Mutating a nanobody against nucleoside 2-deoxyribosyltransferase

The target, nucleoside 2-deoxyribosyltransferase from Alphaproteobacteria: MENVVSQGSHPSLKEQRPFQRRFVICGSMAFAPQMERIAQHFAERDILAIPPDDVDLTAEYGTQAEYNRFKRGASIAHIRKIRDPRTIGILVANFEKHGRRSYIGPNSFAEIAIAFAGRKRVFVLDGIPRDYADELNAWGVVDLKGNLDTACDLYREICLKDRKQLKLPWS

The starting binder, a nanobody: QVQLQESGGGLVQPGGSLRLSCAASGSISDVIIVGWYRQAPGKQREPVAISDTRGRTIYAEPVKGRFTISRDNAQNKVYLQMNSLKPEDTAVYYCWLFDDDGAPTSWGQGTQVTVSS

Predicted complex (target, then binder):
Amino acid sequence: MENVVSQGSHPSLKEQRPFQRRFVICGSMAFAPQMERIAQHFAERDILAIPPDDVDLTAEYGTQAEYNRFKRGASIAHIRKIRDPRTIGILVANFEKHGRRSYIGPNSFAEIAIAFAGRKRVFVLDGIPRDYADELNAWGVVDLKGNLDTACDLYREICLKDRKQLKLPWS
Amino acid sequence: QVQLQESGGGLVQPGGSLRLSCAASGSISDVIIVGWYRQAPGKQREPVAISDTRGRTIYAEPVKGRFTISRDNAQNKVYLQMNSLKPEDTAVYYCWLFDDDGAPTSWGQGTQVTVSS
């Protein structure tokens, strides 16, 4: 018997799905404070947006091997978040870095490609950088132009659709 | 690749102070971690003081309260203020920078600190 959740049996359950939808925030850890503020913006609207894991200040990164281990571990961890079935999309926090506006580093560009291949929505915070414009435009990446509410609106649309699917009539 | 040049070391008596300086050949405003490491004769290089983009700092236990890491992003310099120096602080001191979008910074030649009567 397929489960039909009664709206009257438990208030929190009638608003829940098996999985809570979320965004994943992508970007350089140089932007950690800004990504935390973005996550807080979503949290104030009851939307989970998961930034990259924090840097371990006690670890050593000084050799190429240590650096590679860091990059591999961080990449695996964040790609798993992006590919999670609960993830509806990613938001790329493309602040200025290295004197480049709308900076997207190599790891963030790879994460965009993975999200695109997984049919996840892709937002960039502010601007499509020239170096990647052909791919990003062709892949339908959305430039938020600093307006996080566009991503909030998508989240709400998906949540409404989930509720309708839960209430599908018997055929 | 960013090049690092340490300076400010020298011979000092126990209880004395030194201020180490690290000049970077490129911008440090975007790096994630700045740090000071040291290597005493016959020992492995060890972290001394670490600071990140949020201003969090971590000091090795033997130097807490005596050493202070700081940075000047406008001048691309990192500093280590060392007070109340002890003979066990004798080492070559290296600065180091970490950026998640680039190759690791090569270690420089370091600056020798010798604390002796």

Residues are numbered sequentially along each chain, not by an antibody scheme. The site combines helices and loops. The binder's CDR1 lies against target M29 and A30, and CDR2 reaches the acidic E36 and D54 and the nonpolar L57. CDR3 meets the target's aromatic Y61, Y67 and F70 and a polar patch that includes S28, K71, K97 and H98.

All structures and binding outcomes here are computed, not measured. Mutations are always in the binder, and each candidate is made from the current lead, initially the starting sequence.

1. The first candidate is F98W + D101N. Binder F98 rests against target Y61, Y67 and F70, while D101 forms a salt bridge with target K97 and a hydrogen bond with Y103. Compared with the current lead, the pair produces far looser predicted binding. No reliable pose emerges. The larger ring may crowd its aromatic neighbours, or the neutral amide may be a poor substitute for a charge beside lysine.

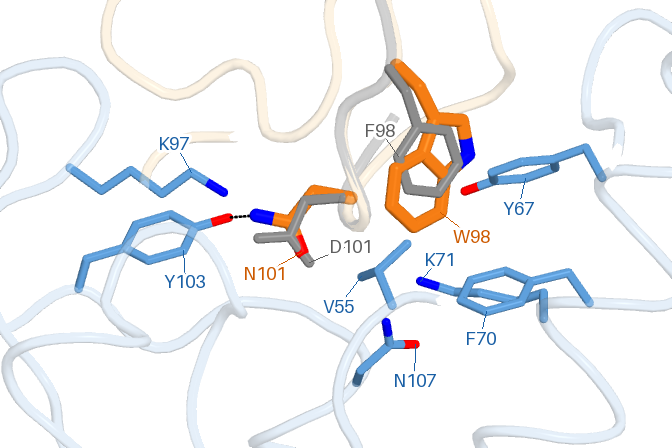
F98W + D101N near target Y67, F70, K97 and Y103, with old side chains gray, new ones orange and target residues blue. Dashes in these pictures mark polar contacts in a single prediction; a bond that most other predictions lack is treated as absent in the text.

2. Next is R56H + D100V + P104I. Binder R56 pairs with target D54, and P104 lies against target Q64 and Y67. D100 hydrogen-bonds to target S28, M29, Y67 and K71, touches F70 and pairs with K97. In silico, affinity declines steeply, and the binder cannot be placed with confidence. Valine cannot reproduce the aspartate's side-chain bonds, a plausible cause, though the other mutations may contribute.

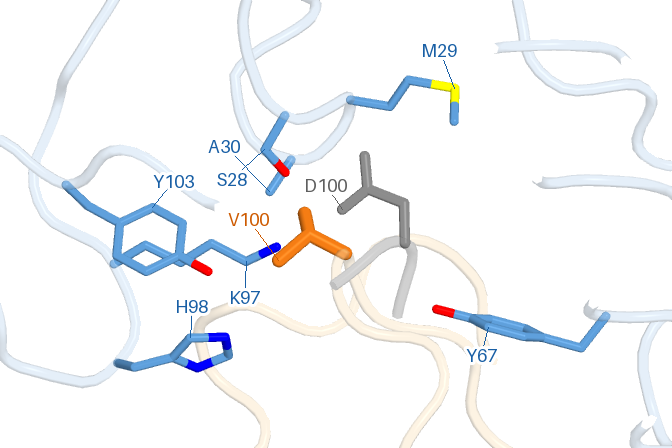
D100V laid onto the earlier pose, near target S28, M29, Y67 and K97.

3. T53F + D100Y introduces aromatic rings. Binder T53 only grazes target M29, A30 and P33, whereas D100 sits within its polar network. The computed result is a large loss relative to the current lead, with no dependable pose. Tyrosine can hydrogen-bond, but it is uncharged and probably too bulky for the aspartate's place.

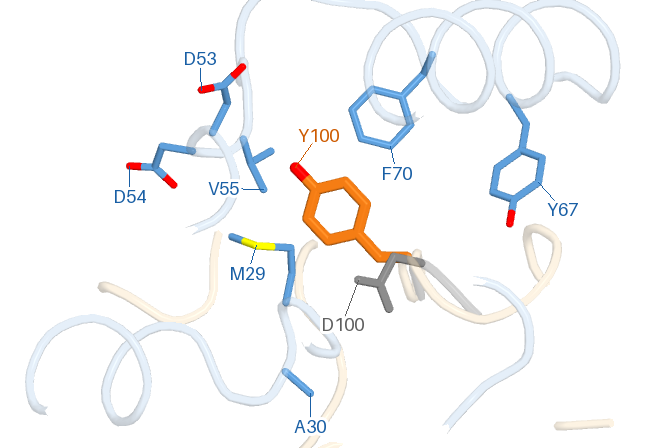
D100Y near target M29, A30, Y67 and F70.

4. In I32Q + R56K, binder I32 starts against target M29 and A30, and R56 bridges to target D54 while leaning on L57. The prediction is affinity-reducing. Q32 keeps the packing and adds a hydrogen bond to target S28, but K56 loses the salt bridge and only brushes L57. Positive charge alone may be insufficient here, since lysine lacks arginine's reach and broad bonding group.

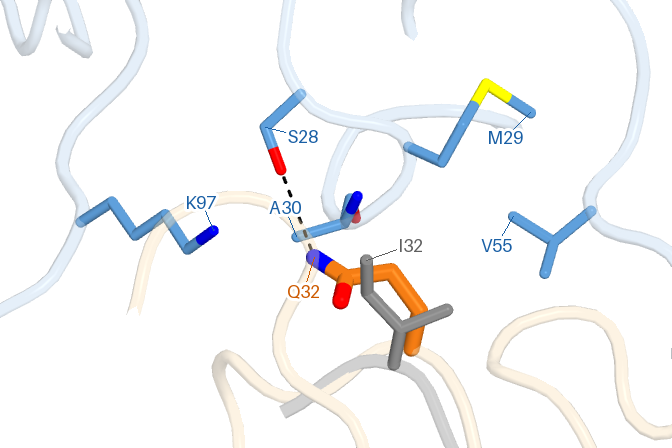
I32Q near target S28, M29 and A30.

5. W96I + D99F replaces binder W96, which contacts target Y61, and D99, which pairs with target K97 and hydrogen-bonds to H98 and, through its backbone, Y67. Carrying both, the binder is predicted to bind far worse than the current lead. Its position is unresolved. Phenylalanine offers the lysine no countercharge, and the smaller isoleucine may also give up packing.

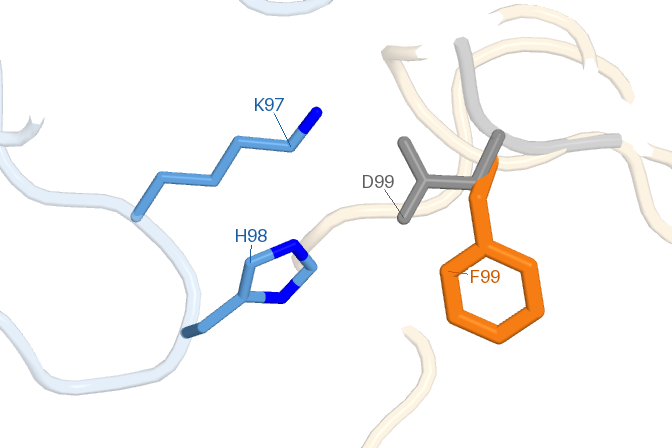
D99F laid onto the earlier pose, near target K97 and H98.

6. R54V + D100Y alters binder R54, which touches target P33 and forms salt bridges with target E36 and D54, along with D100 in the polar patch. With these in place, modelled affinity falls sharply, and no trustworthy pose remains. D100Y is shared with candidate 3, making it the likelier cause, so little can be concluded about position 54.

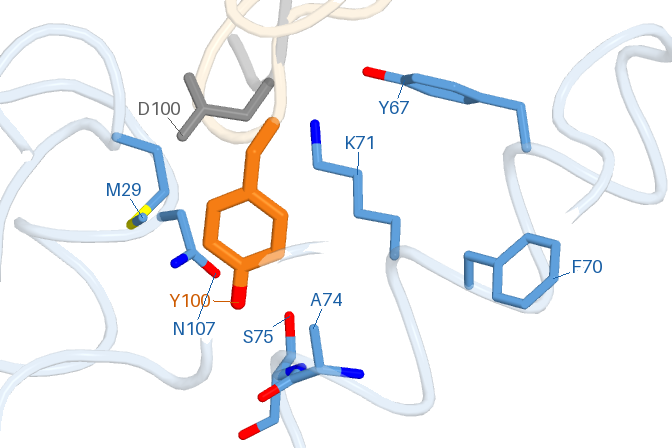
D100Y near target M29, Y67, F70 and K71.

7. D100E + A103L lengthens the acid that faces target S28 and K97 and enlarges binder A103, which lightly touches target Y67. The combination produces looser predicted binding than the current lead. E100 retains the hydrogen bonds but loses the K97 salt bridge and F70 packing. L103 merely skims target Q64, and binder D99 loses its backbone bond to Y67. The patch seems to select for side-chain length as well as charge.

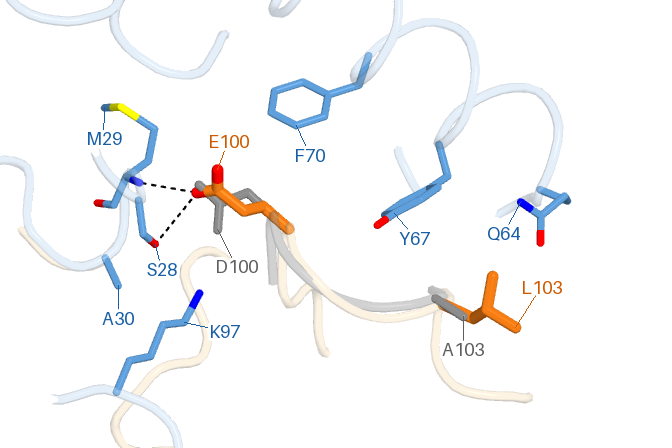
D100E + A103L near target S28, Q64, Y67, F70 and K97.

8. D99Q + D100S + T105I changes neighbouring binder aspartates, both paired with target K97, and T105, which sits loosely beside target G62. Computed affinity declines greatly, leaving no credible pose. Glutamine and serine are polar but neutral, which suggests that hydrogen bonding alone does not satisfy this basic patch.

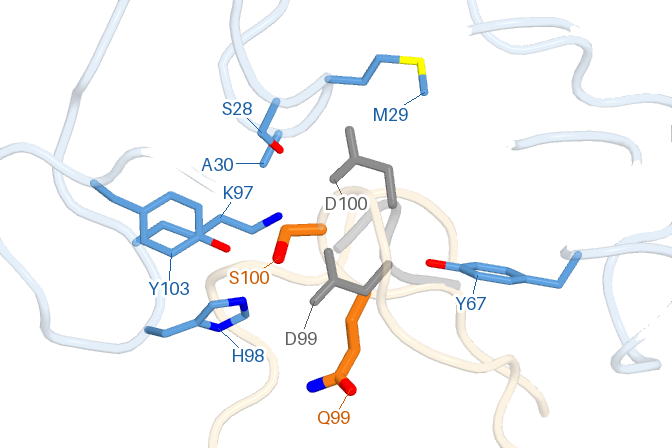
D99Q and D100S laid onto the earlier pose, near target S28, K97 and H98.

9. R56L + F98G replaces binder R56, the partner of target D54 and L57, and the F98 ring set among target Y61, Y67 and F70. The predicted result is a heavy loss, and the complex cannot be modelled reliably. Leucine cannot form a salt bridge, while glycine removes the ring and may loosen CDR3. Either could be responsible.

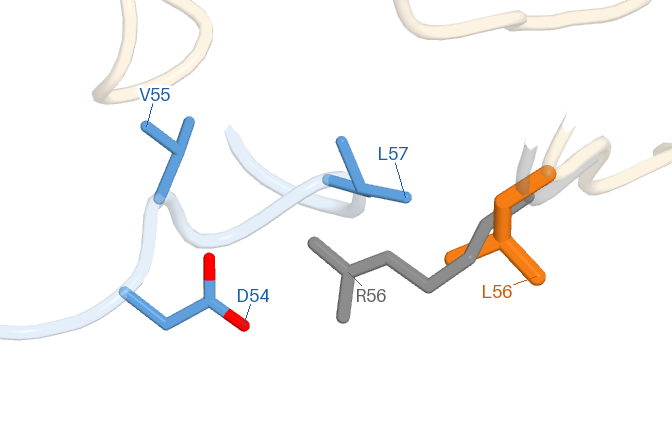
R56L laid onto the earlier pose, near target D54, V55 and L57.

10. R56D + D100P changes the binder residues paired with target D54 and K97, respectively. The pair is predicted to be strongly affinity-reducing, with no settled pose. An aspartate at 56 would probably repel target D54. Proline at 100 removes both the charge and the backbone NH, and it restricts the loop's shape.

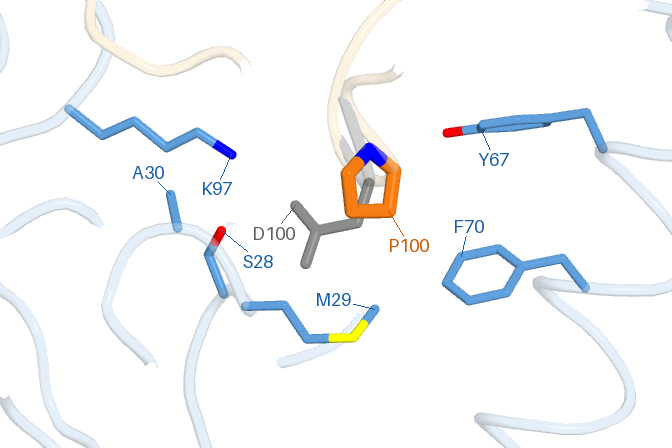
D100P laid onto the earlier pose, near target S28, M29, Y67 and K97.

11. R54S + W96P + D99V involves binder R54 beside target E36 and D54, W96 beside target Y61, and D99 beside target K97 and H98. This binder is expected to bind much worse than the current lead. No convincing pose is found. Proline may disturb the strand entering CDR3, and valine removes a charge, but the effects cannot be separated.

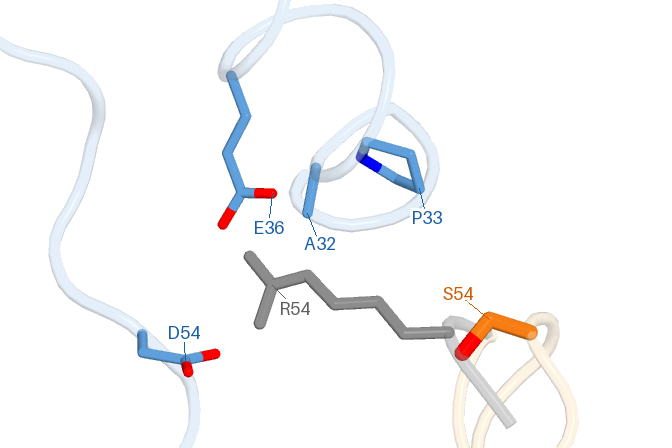
R54S laid onto the earlier pose, near target P33, E36 and D54.

12. In I32L + I33F + D101T, binder I32 starts against target M29 and A30, I33 against V55 and L57, and D101 against K97 and Y103. With all three changed, predicted affinity falls a long way and the binding mode is uncertain. As in candidate 1, position 101 loses its charge, though reshaping the nonpolar CDR1 contacts could matter as much.

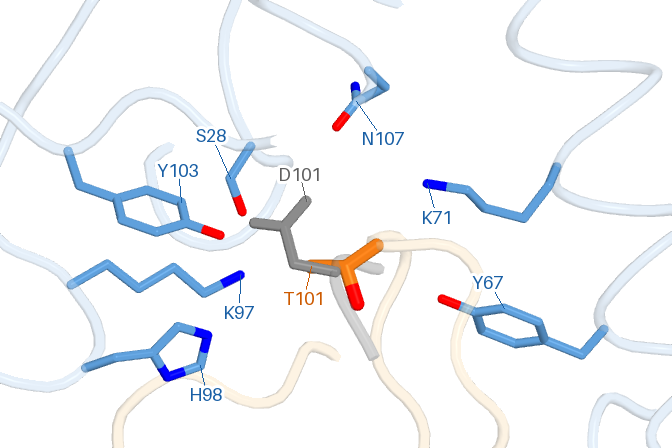
D101T laid onto the earlier pose, near target K71, K97 and Y103.

13. I32V + I58K + A103G changes binder I32, on target M29 and A30, I58, on target L57, and A103, at the edge of target Y67. The set produces tighter predicted binding and becomes the current lead. V32 contacts target M29 and V55, while K58 only grazes L57 and T58. The backbone of G103 bonds to target Y67, replacing bonds from binder D99 and G102, and binder P104 gains contact with target T63. Glycine's flexibility may let CDR3 settle better, though no mutation is tested alone.

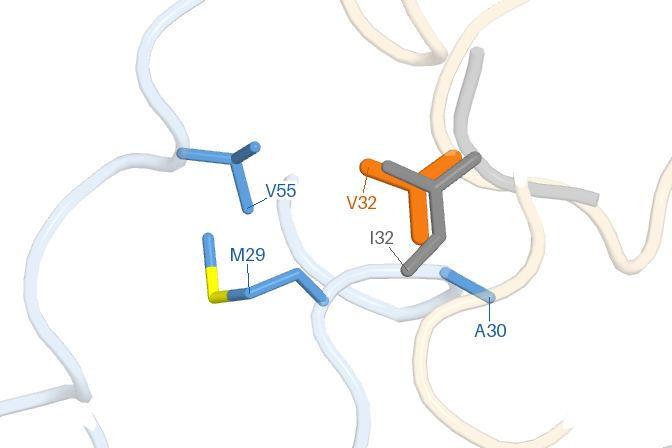
I32V near target M29, A30 and V55.

14. D30W + D99T + G103I alters binder D30, which lies against target K97 and bonds to the H98 backbone, D99, which pairs with K97, and G103, which bonds to Y67. In silico, affinity declines relative to the current lead. W30 keeps the packing without the hydrogen bond, T99 only brushes Y67, and I103 makes no lasting contact. Binder D100 and D101 also lose hydrogen bonds. Added CDR2 contacts apparently cannot offset the depleted polar network.

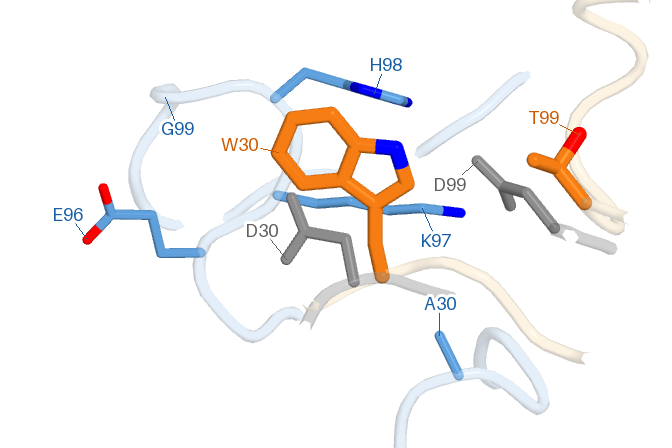
D30W and D99T near target K97 and H98.

15. T53A + G103S changes binder T53, which in the current lead packs against target A30 and P33, and the glycine bonded to target Y67. The modelled result is a large loss. The binder shifts, A53 and S103 make only glancing contacts, and packing on target V55 and L57 is lost, despite new CDR3 bonds to target H98 and N107. Threonine may help seat CDR2, or a side chain at 103 may displace CDR3.

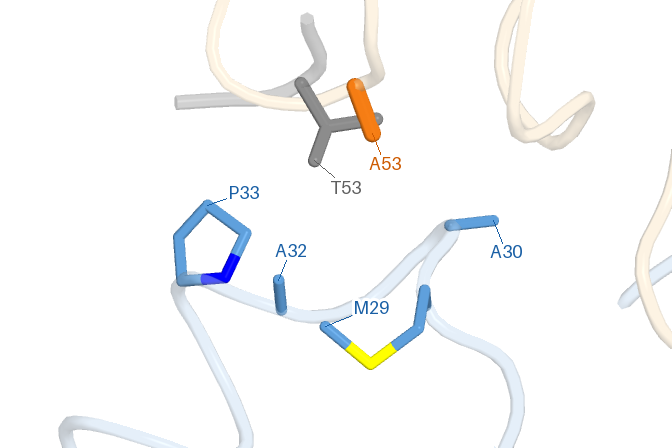
T53A near target M29, A30 and P33.

16. V32Q + G103R + T105S replaces binder V32, against target M29 and V55, G103, bonded to target Y67, and T105, which now hydrogen-bonds to the backbone of target Y61. The prediction is strongly affinity-reducing, with no reliable pose. Q32 was compatible with a pose in candidate 4, so suspicion falls more on placing a long, positive arginine near the basic patch.

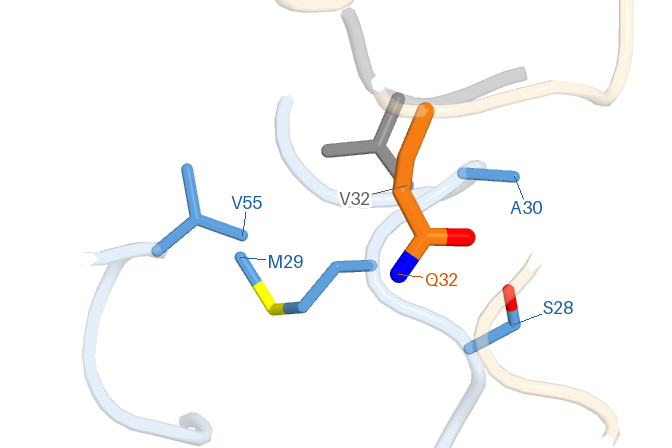
V32Q near target S28, M29, A30 and V55.

17. V32I + D52E + G102N enlarges binder V32, beside target M29 and V55, D52, beside target L57, and G102, barely in reach of target Y67. The binder is predicted to bind worse than the current lead. I32 returns to target M29 and A30, E52 stays on L57, and N102 makes little contact. Although new hydrogen bonds form elsewhere, binder D100, G103 and P104 lose contacts with target F70, Y67 and Q64, respectively. The added bulk may unseat CDR3.

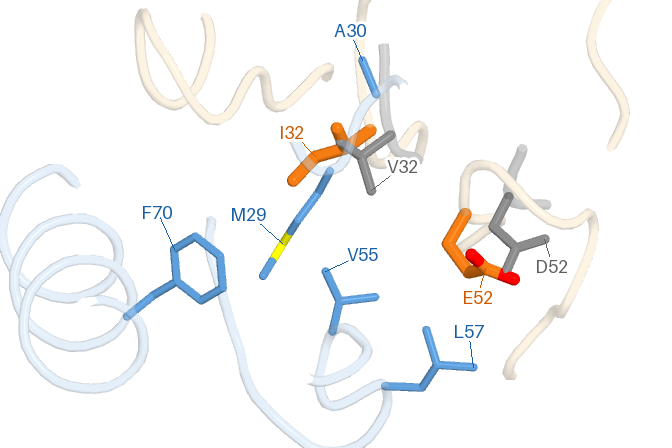
V32I and D52E near target M29, A30, V55 and L57.

18. V31A + R54F changes binder V31, which skims target A30, and R54, which forms salt bridges with target E36 and D54. With these mutations, predicted affinity rises, and the candidate becomes the current lead. A31 still only skims A30. F54 gives up the salt bridges and lies against target A32, P33 and E36. Covering this partly nonpolar helix surface may be worth more than the ion pairs, although V31A could contribute.

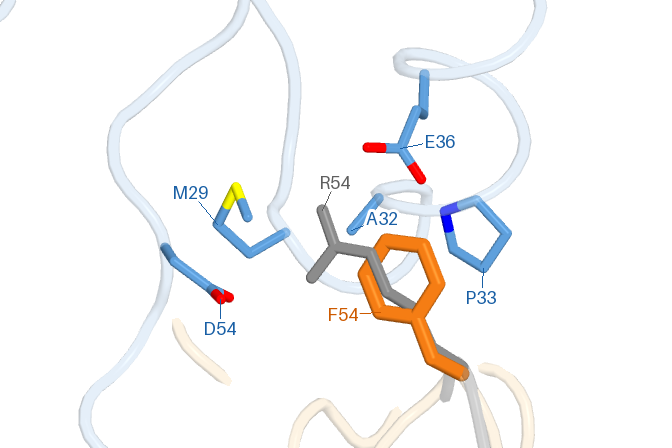
R54F near target A32, P33, E36 and D54.

The best design is candidate 18, which carries V31A + I32V + R54F + I58K + A103G. Its interface is confidently modelled, and it is predicted to bind far better than the starting nanobody.

Its sequence: QVQLQESGGGLVQPGGSLRLSCAASGSISDAVIVGWYRQAPGKQREPVAISDTFGRTKYAEPVKGRFTISRDNAQNKVYLQMNSLKPEDTAVYYCWLFDDDGGPTSWGQGTQVTVSS

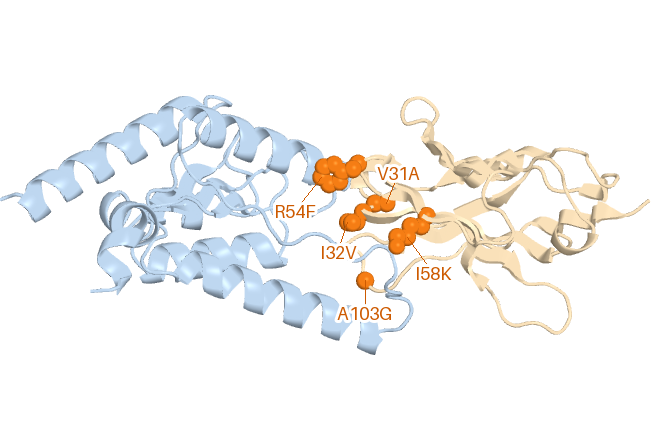
The final complex, with the target pale blue, the binder pale orange and the side chains that differ from the start as orange spheres.

Because mutations always come in groups, preferences at single positions are inferences. The predictions most consistently favor keeping binder D99, D100 and D101 against the polar patch around target K97. At 100, even glutamate appears a poor fit. They also favor retaining F98 among target Y61, Y67 and F70, with a flexible glycine at 103 and with P104 and T105 along target Y61 to Y67.

In CDR1 and CDR2, the predictions favor compact nonpolar side chains, V32 and I33, against target M29, V55 and L57. They favor threonine at binder 53 and an aromatic ring at 54 over target P33, with arginine at 56 to reach target D54. The changes to avoid are removing the CDR3 charges, adding bulk at binder 100, 102 or 103, and assuming that a replacement of the same charge will preserve a salt bridge.